Client: The target is a DUF1844 domain-containing protein from Actinomadura.

Target sequence: MSAGTDREIGEELLLLTAYLLSSGRGLFDEPRAYGPLRCADAARRALALAEQSGIDNEEVHAIRTRLDDVVQGAMGETQLDDLLDHLCERMATVLHDSDLITPTQT

Starting nanobody: QVQLQESGGGLVQAGGSLRLSCAASGNTDNINFMGWYRQAPGKEREFVAAIFGNVNTAYADSVKGRFTISRDNAKNTVYLQMNSLKPEDTAVYYCASDGILYWGQGTQVTVSS

Structure prediction before any mutation:
């Protein structure tokens, strides 16, 4: 599982990179309001890959699920900036309060 | 990989209407952005309309109020309803998805006066 999963995640990271580059170029021509949505969508894809790689954290899953709703238009409101502020706070807490990040080696 | 196929182009008189379709196939699970661009002879390709997710739509100023984009999630298909067509709408219309990563081959729209 590990070797096959690592290759699949690598391939998905290349596709995510292509999405990010194409989004960056396309946003010169697209409405400015689509910039935050593309960032949210890319974050959603990145968290899904983190989960696929073996991250099993309840808050990570919850943040990713919330981003699924946002990008599909299910949030029911127009205040994406407030939502992203909240998700950034939740993500910062996850990164500070969990063992998800490997300590720096010396 | 994703393949996009446009249809619905044709010749129409000014003031008329056309409905374009863009069907997506292949690995479509992550597709949230679908959009329409157009290119007239001798001009750069320009943004026309897009939909993000199911309901978040946007339009170029030149088509606002005349064109409507919509999406059928069950079929991974996006539609562009073009009303009150003008000769300046004459172009090849392209469907794009996943940013501008995937493109269809285009469908010709010609508006005669």
């Amino acid at each position: 599982m590990s070797a096959g999963t690592d290759r699949e995640i690598g391939e998905e990271l290349l596709l995510l990179t292509a999405y990010l580059l194409s989004s960056g170029r396309g946003l010169f021509d697209e409405p400015r309001a689509y910039g935050p949505l593309r960032c949210a969508d890319a974050a959603r894809r990145a968290l899904a890959l983190a989960e696929q790689s073996g991250i099993d954290n309840e808050e990570v899953h919850a943040i990713r699920t919330r981003l699924d709703d946002v990008v599909q238009g299910a949030m029911g409101e127009t205040q994406l900036d407030d939502l992203l502020d909240h998700l950034c706070e939740r993500m910062a807490t996850v990164l500070h309060d969990s063992d998800l990040i490997t300590p720096t080696q010396t | 990989q994703v393949q996009l196929q446009e249809s619905g182009g044709g010749l129409v008189q000014a003031g008329g209407s056309l409905r374009l379709s863009c069907a997506a196939s292949g690995n479509t699970d992550n597709i949230n952005f679908m959009g329409w661009y157009r290119q007239a002879p001798g001009k750069e390709r320009e943004f026309v309309a897009a939909i993000f997710g199911n309901v978040n739509t946007a339009y170029a100023d030149s088509v606002k109020g005349r064109f409507t984009i919509s999406r059928d999630n069950a079929k991974n298909t996006v539609y562009l309803q073009m009303n009150s067509l003008k000769p300046e709408d004459t172009a090849v219309y392209y469907c794009a998805s996943d940013g501008i990563l995937y493109w269809g081959q285009g469908t010709q729209v010609t508006v005669s006066s």

Consultant: All structures and outcomes here come from computed models of the interface, not from measurements.

Client: Numbering sequentially along each chain, how is binding affected by the nanobody substitutions Asn30Phe and Ala58Leu?

Consultant: Negatively, in the prediction. Asn30 in CDR1 hydrogen-bonds to target Arg44 and Arg45, while Ala58 in CDR2 rests against target Pro31 and Tyr34. The bulkier candidate cannot be placed reliably, so its contacts are unknown.

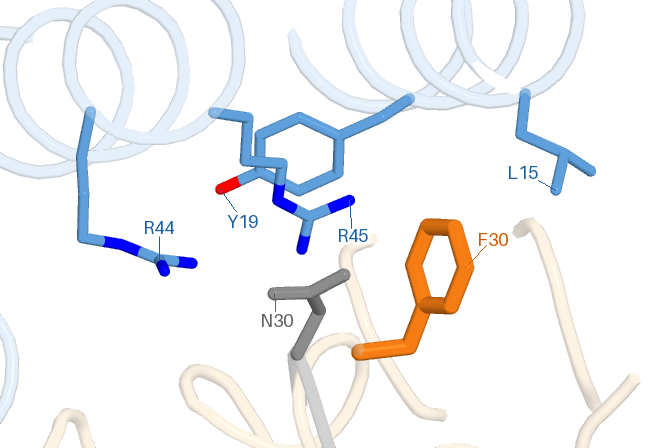
Asn30Phe overlaid on the earlier pose near target Arg44 and Arg45, with the old side chain gray, the new orange and target residues blue. Each close-up shows one of several predicted models, with close polar atoms joined by dashes; the text follows the consensus of the predictions, so the two can differ.

Client: Is Thr57Ile with Gly99Ala deleterious to binding?

Consultant: No, it is predicted to be advantageous, and both carry forward. In CDR3, alanine settles against target Ser22 and Ser23, which glycine only grazes. Position 57 in CDR2 stays peripheral, so the added methyl at 99 may explain the gain, though it isn't tested alone.

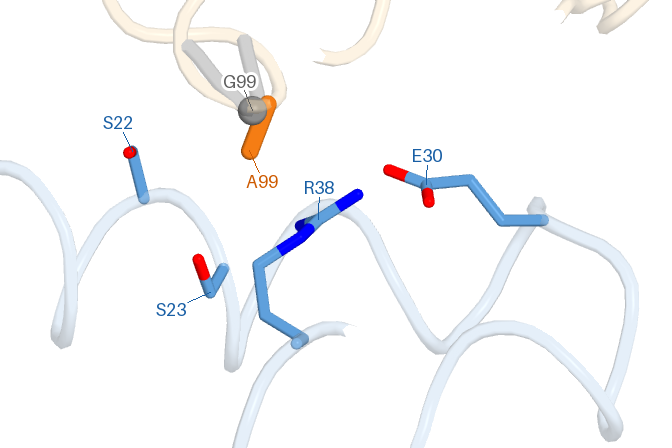
Gly99Ala beside target Ser22, Ser23, Glu30 and Arg38.

Client: Would Phe52Leu with Asn54Ser be preferred over the running best?

Consultant: No, the running best is predicted to bind far better. Phe52 in CDR2 spans target Tyr34, Leu37, Arg38, Asp41 and Val71; leucine keeps only Leu37 and a backbone bond to Tyr34. Serine also loses Asn54's hydrogen bond to target Gln72.

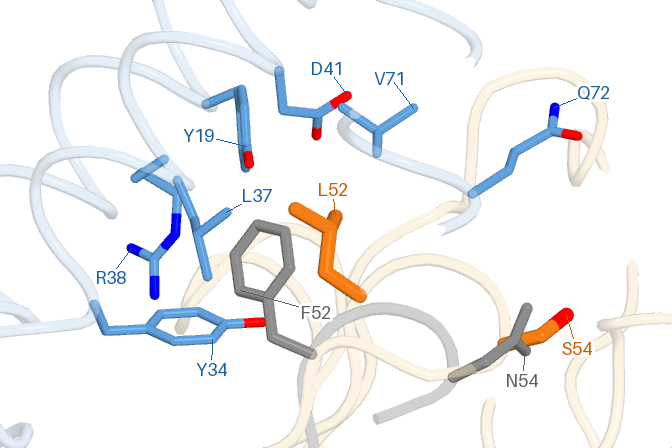
Phe52Leu and Asn54Ser with target Tyr34, Leu37, Val71 and Gln72.

Client: How is binding affected by Ile31Tyr and Ile51Asn?

Consultant: It isn't really, in the model, and neither is kept. Before and after, binder position 31 has no stable target contact and 51 only brushes target Tyr34.

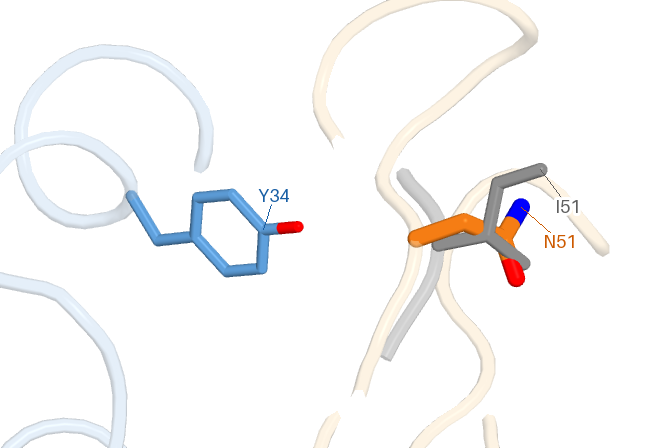
Ile51Asn near target Tyr34.

Client: Is Ala99Asn deleterious?

Consultant: Yes, predicted binding weakens. Asparagine loses alanine's fit against target Ser22 and Ser23, and binder Leu101 leaves target Ala18. The amide may be too large for this spot.

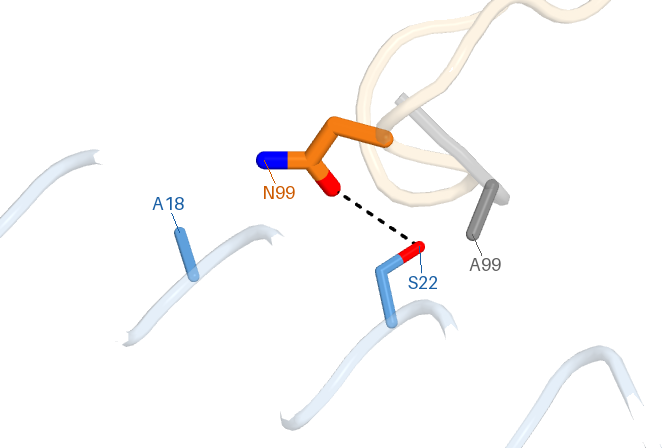
Ala99Asn near target Ala18 and Ser22, with the old binder overlaid on the new pose.

Client: Would Phe52Tyr with Ile100Thr be preferred?

Consultant: No, the running best has better computed binding. Tyrosine adds hydrogen bonds to target Tyr19 and Asp41 but loses Val71. In CDR3, threonine gives up Ile100's packing against target Ser22, Arg25 and Gly26. Either substitution could be responsible.

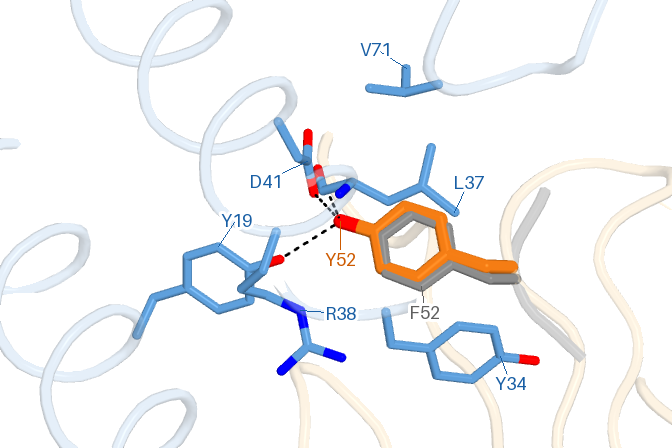
Phe52Tyr with target Tyr19, Tyr34, Asp41 and Val71.

Client: How does Ala50Tyr affect binding?

Consultant: Very negatively, by prediction. This CDR2 position keeps its hold on target Tyr34 and gains Glu30, but binder Phe33 loses target Glu30, and binder Phe52 loses target Tyr34 and Arg38. The ring seems to crowd its neighbours.

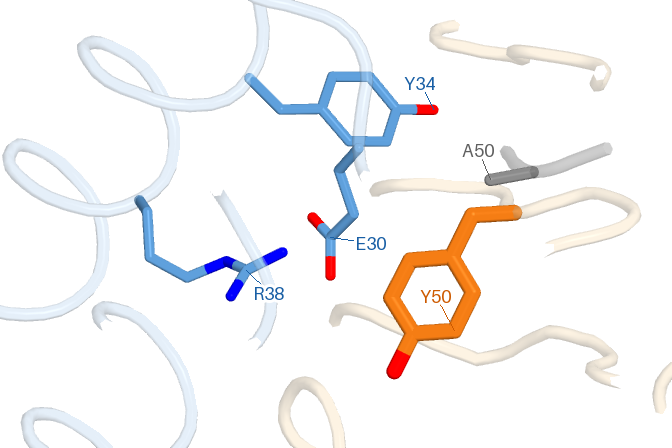
Ala50Tyr beside target Glu30, Tyr34 and Arg38.

Client: Is Ala99Gly with Ile100Thr deleterious?

Consultant: Yes, it is modelled as deleterious. Threonine hydrogen-bonds to target Ser22, but the pair surrenders packing along that helix from Ser22 to Gly26. The polar contacts apparently don't compensate.

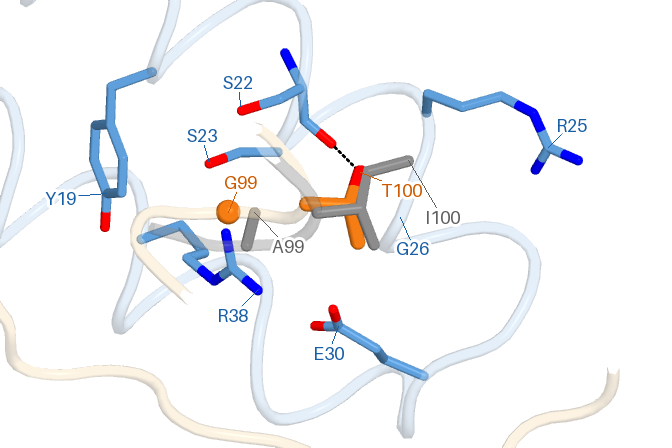
Ala99Gly and Ile100Thr with target Ser22, Ser23, Arg25 and Gly26.

Client: Would Asn30Tyr be preferred over the running best?

Consultant: No, neither is predicted to bind better, so Asn30 stays. In the running best it only skims target Arg44. Tyrosine lies against target Arg45, with a backbone hydrogen bond, for no evident benefit.

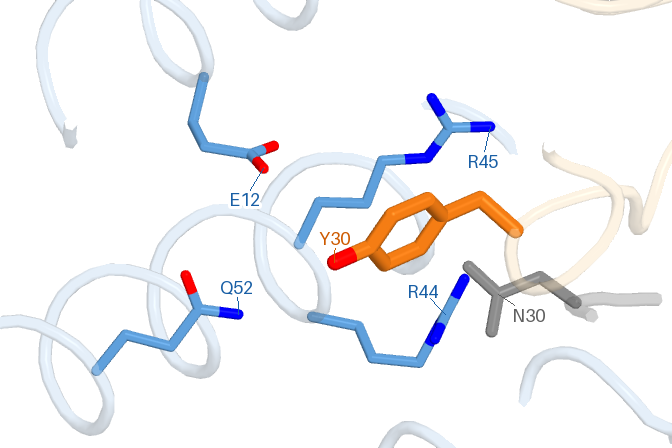
Asn30Tyr near target Arg44 and Arg45.

Client: How is binding affected by Asn56Phe?

Consultant: Negatively, in the model. This CDR2 position retains target Tyr34 and Leu37 and adds Glu77. However, binder Phe52 loses target Arg38, and binder Asn54's bond shifts to the backbone of target Gln72. Those disturbances may outweigh the new contact.

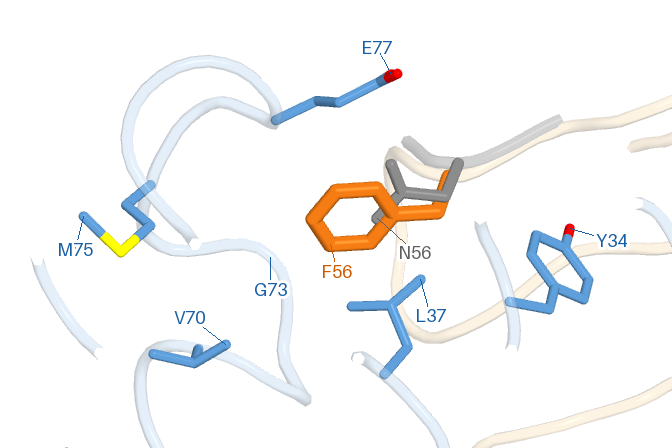
Asn56Phe with target Tyr34, Leu37 and Glu77.

Client: Is Asp98Glu deleterious?

Consultant: No, it improves predicted binding and joins the running best. Both acids at this CDR3 position touch target Tyr19, make a backbone bond to target Ser22 and form a salt bridge with target Arg45. The contacts don't explain the gain, though a longer side chain might reach the arginine more comfortably.

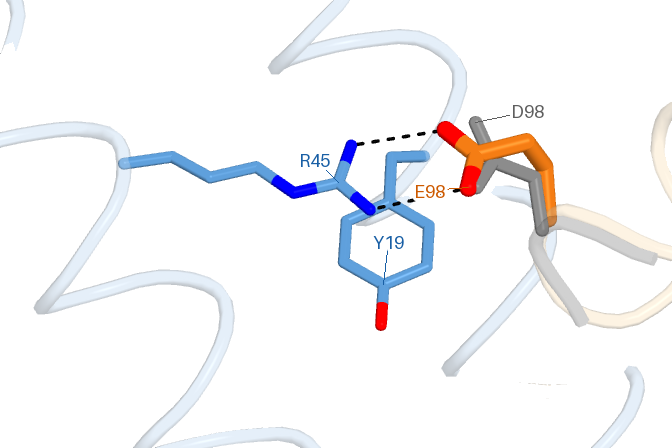
Asp98Glu with target Tyr19 and Arg45.

Client: Would a candidate with Asn32Asp and Ala58Glu be preferred?

Consultant: No, the running best is expected to bind better. Asn32 in CDR1 hydrogen-bonds to target Asp41; aspartate puts a like charge there, though it gains a salt bridge to target Arg44. Glu58 adds contact with target Tyr34 while binder Phe52 loses its backbone bond to it. Repulsion or crowding could contribute.

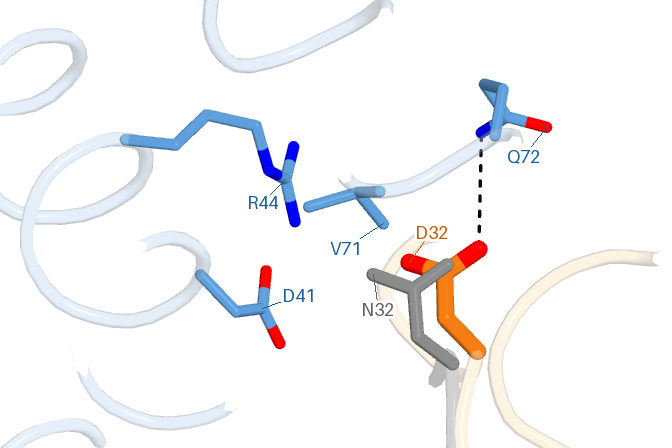
Asn32Asp near target Asp41, Arg44 and Gln72.

Client: How does Asn32Lys affect binding?

Consultant: Hardly at all, as modelled, and it isn't kept. Lysine loses the hydrogen bonds to target Asp41 and Gln72 and approaches the target's positive Arg44. Lying against target Asp41 and Val71 perhaps offsets that.

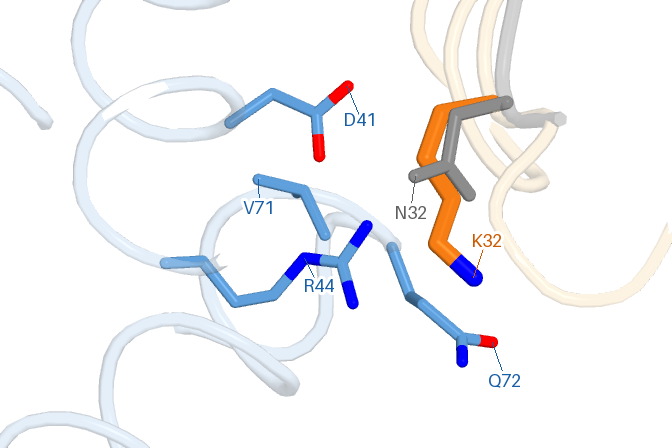
Asn32Lys near target Asp41, Arg44 and Val71.

Client: Is Phe52Leu with Val55Ile deleterious?

Consultant: Yes, the predicted loss is large. Either residue at CDR2 position 55 touches target Gly73, whereas Leu52 loses target Arg38 and Asp41. As with the earlier leucine candidate, the missing ring is the likely cause, though not isolated.

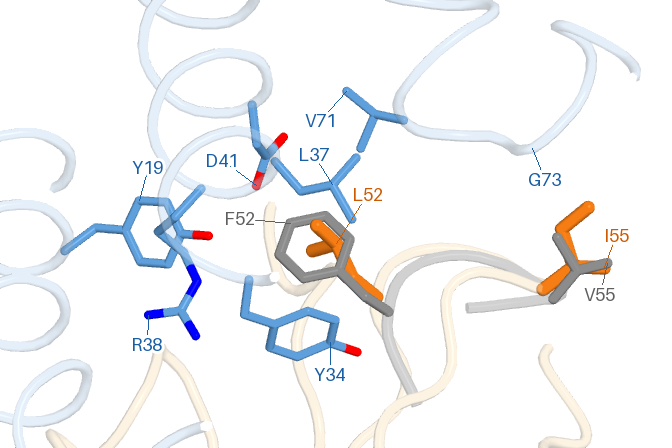
Phe52Leu and Val55Ile with target Tyr34, Arg38, Asp41 and Gly73.

Client: Would Asn32His with Leu101Asp be preferred?

Consultant: No, the running best is computed to bind far better. The pair replaces the amide bonded to target Asp41 and Gln72 and puts a charge where CDR3's leucine meets target Ala18. No dependable binding arrangement emerges, leaving the cause uncertain.

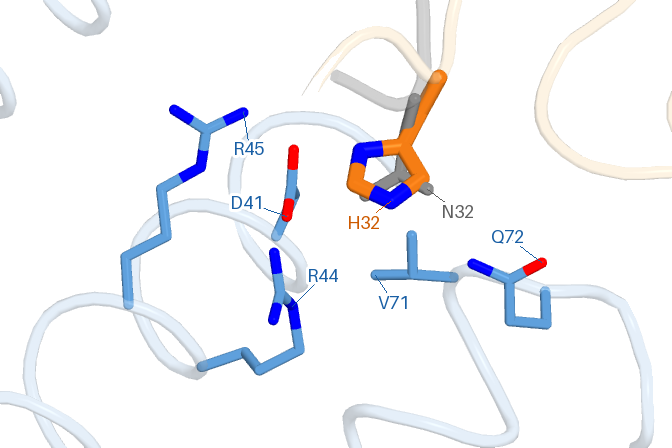
Asn32His with target Asp41, Arg44 and Gln72.

Client: How is binding affected by Ala58Gly and Ala99Ser?

Consultant: Positively, in the prediction, and both are kept. Serine preserves the fit against target Ser22 and Ser23 while adding hydrogen bonds to target Glu30, Arg38 and the Ser22 backbone. Glycine loosens contact with target Pro31. A small hydroxyl plausibly suits the polar site around 99, but the gain belongs to the pair.

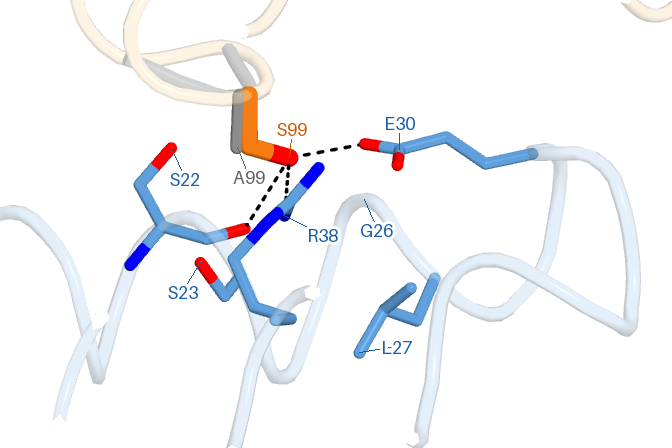
Ala99Ser with target Ser22, Ser23, Glu30 and Arg38.

Client: Is Phe52Ile deleterious?

Consultant: Yes, modelled binding falls. Isoleucine reaches only target Tyr34 and Leu37, and binder Asn32 and Asn54 lose their hydrogen bonds to the target. A branched chain apparently cannot cover the surface the flat ring does.

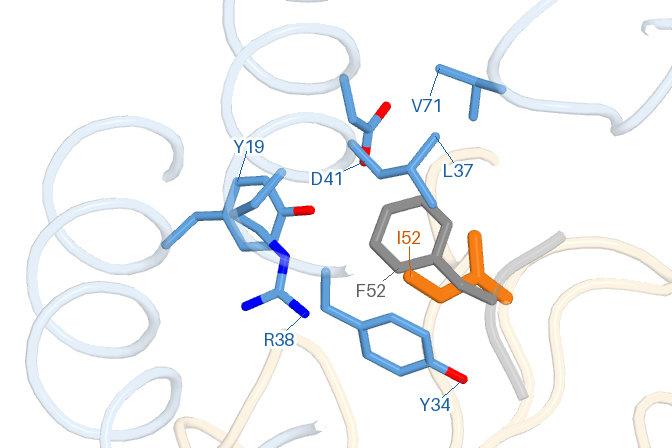
Phe52Ile with target Tyr34, Leu37, Arg38 and Val71.

Client: Would Ala50Tyr be preferred on the present running best?

Consultant: No, predicted binding is again far better with alanine. Tyrosine still touches target Tyr34 but loses the backbone bond to it, and binder Phe33 again shifts off target Glu30, suggesting too little room.

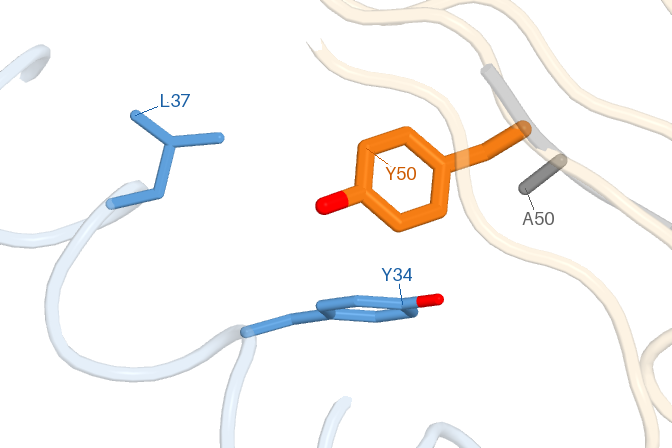
Ala50Tyr beside target Tyr34 and Leu37.

Client: How do Asn32Tyr and Ser99Tyr affect binding?

Consultant: Very negatively, in the model. Tyr32 leans on target Arg44, Val71 and Gln72, and Tyr99 on target Ala18 and Tyr19, but both positions lose their hydrogen bonds. Binder Leu101 also loses target Ala18 and Ser22, perhaps because the ring at 99 displaces CDR3.

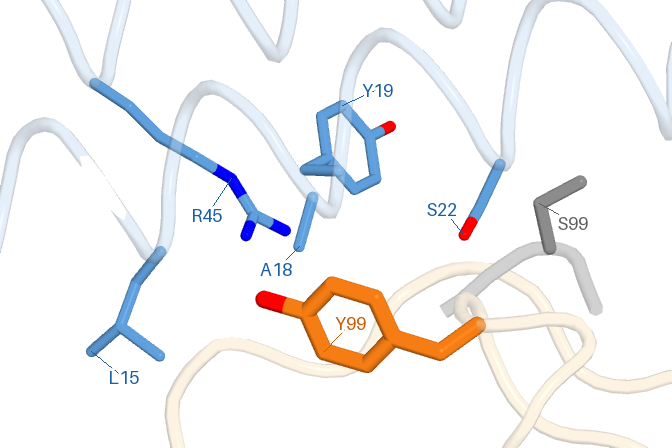
Ser99Tyr near target Ala18, Tyr19 and Ser22, with the old binder overlaid on the new pose.

Client: Which design comes out best overall?

Consultant: The one carrying Thr57Ile, Ala58Gly, Asp98Glu and Gly99Ser. It is predicted to bind far better than the start, with a confidently modelled interface.

Its sequence: QVQLQESGGGLVQAGGSLRLSCAASGNTDNINFMGWYRQAPGKEREFVAAIFGNVNIGYADSVKGRFTISRDNAKNTVYLQMNSLKPEDTAVYYCASESILYWGQGTQVTVSS

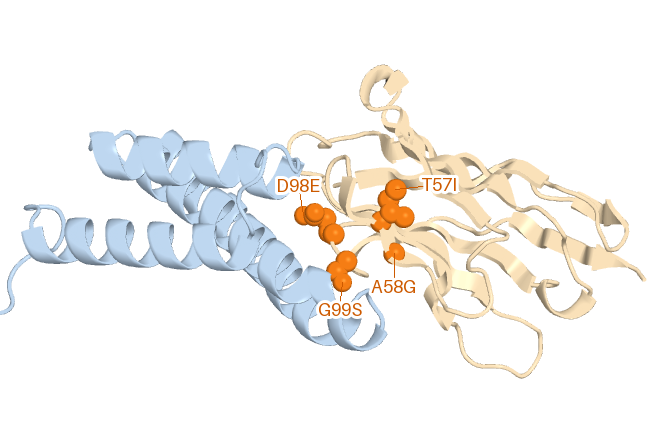
The final complex, with the target pale blue, the binder pale orange and side chains that differ from the start as orange spheres.

Client: What does this target want from a binder?

Consultant: In CDR2, the predictions favor phenylalanine at 52, covering target Tyr34, Leu37, Arg38, Asp41 and Val71, supported by a small alanine at 50 and asparagines at 54 and 56. In CDR3, they favor glutamate at 98 for target Arg45, a small residue such as serine at 99, and probably hydrophobic side chains at 100 and 101 along the target helix from Ala18 to Gly26. CDR1 is more tolerant, accepting tyrosine at 30 or lysine at 32.

They argue against aliphatic replacements at 52, rings at 50 or 56 and bulk at 99. Less certainly, since these come only in pairs, they disfavor threonine at 100 and aspartate at 32 or 101.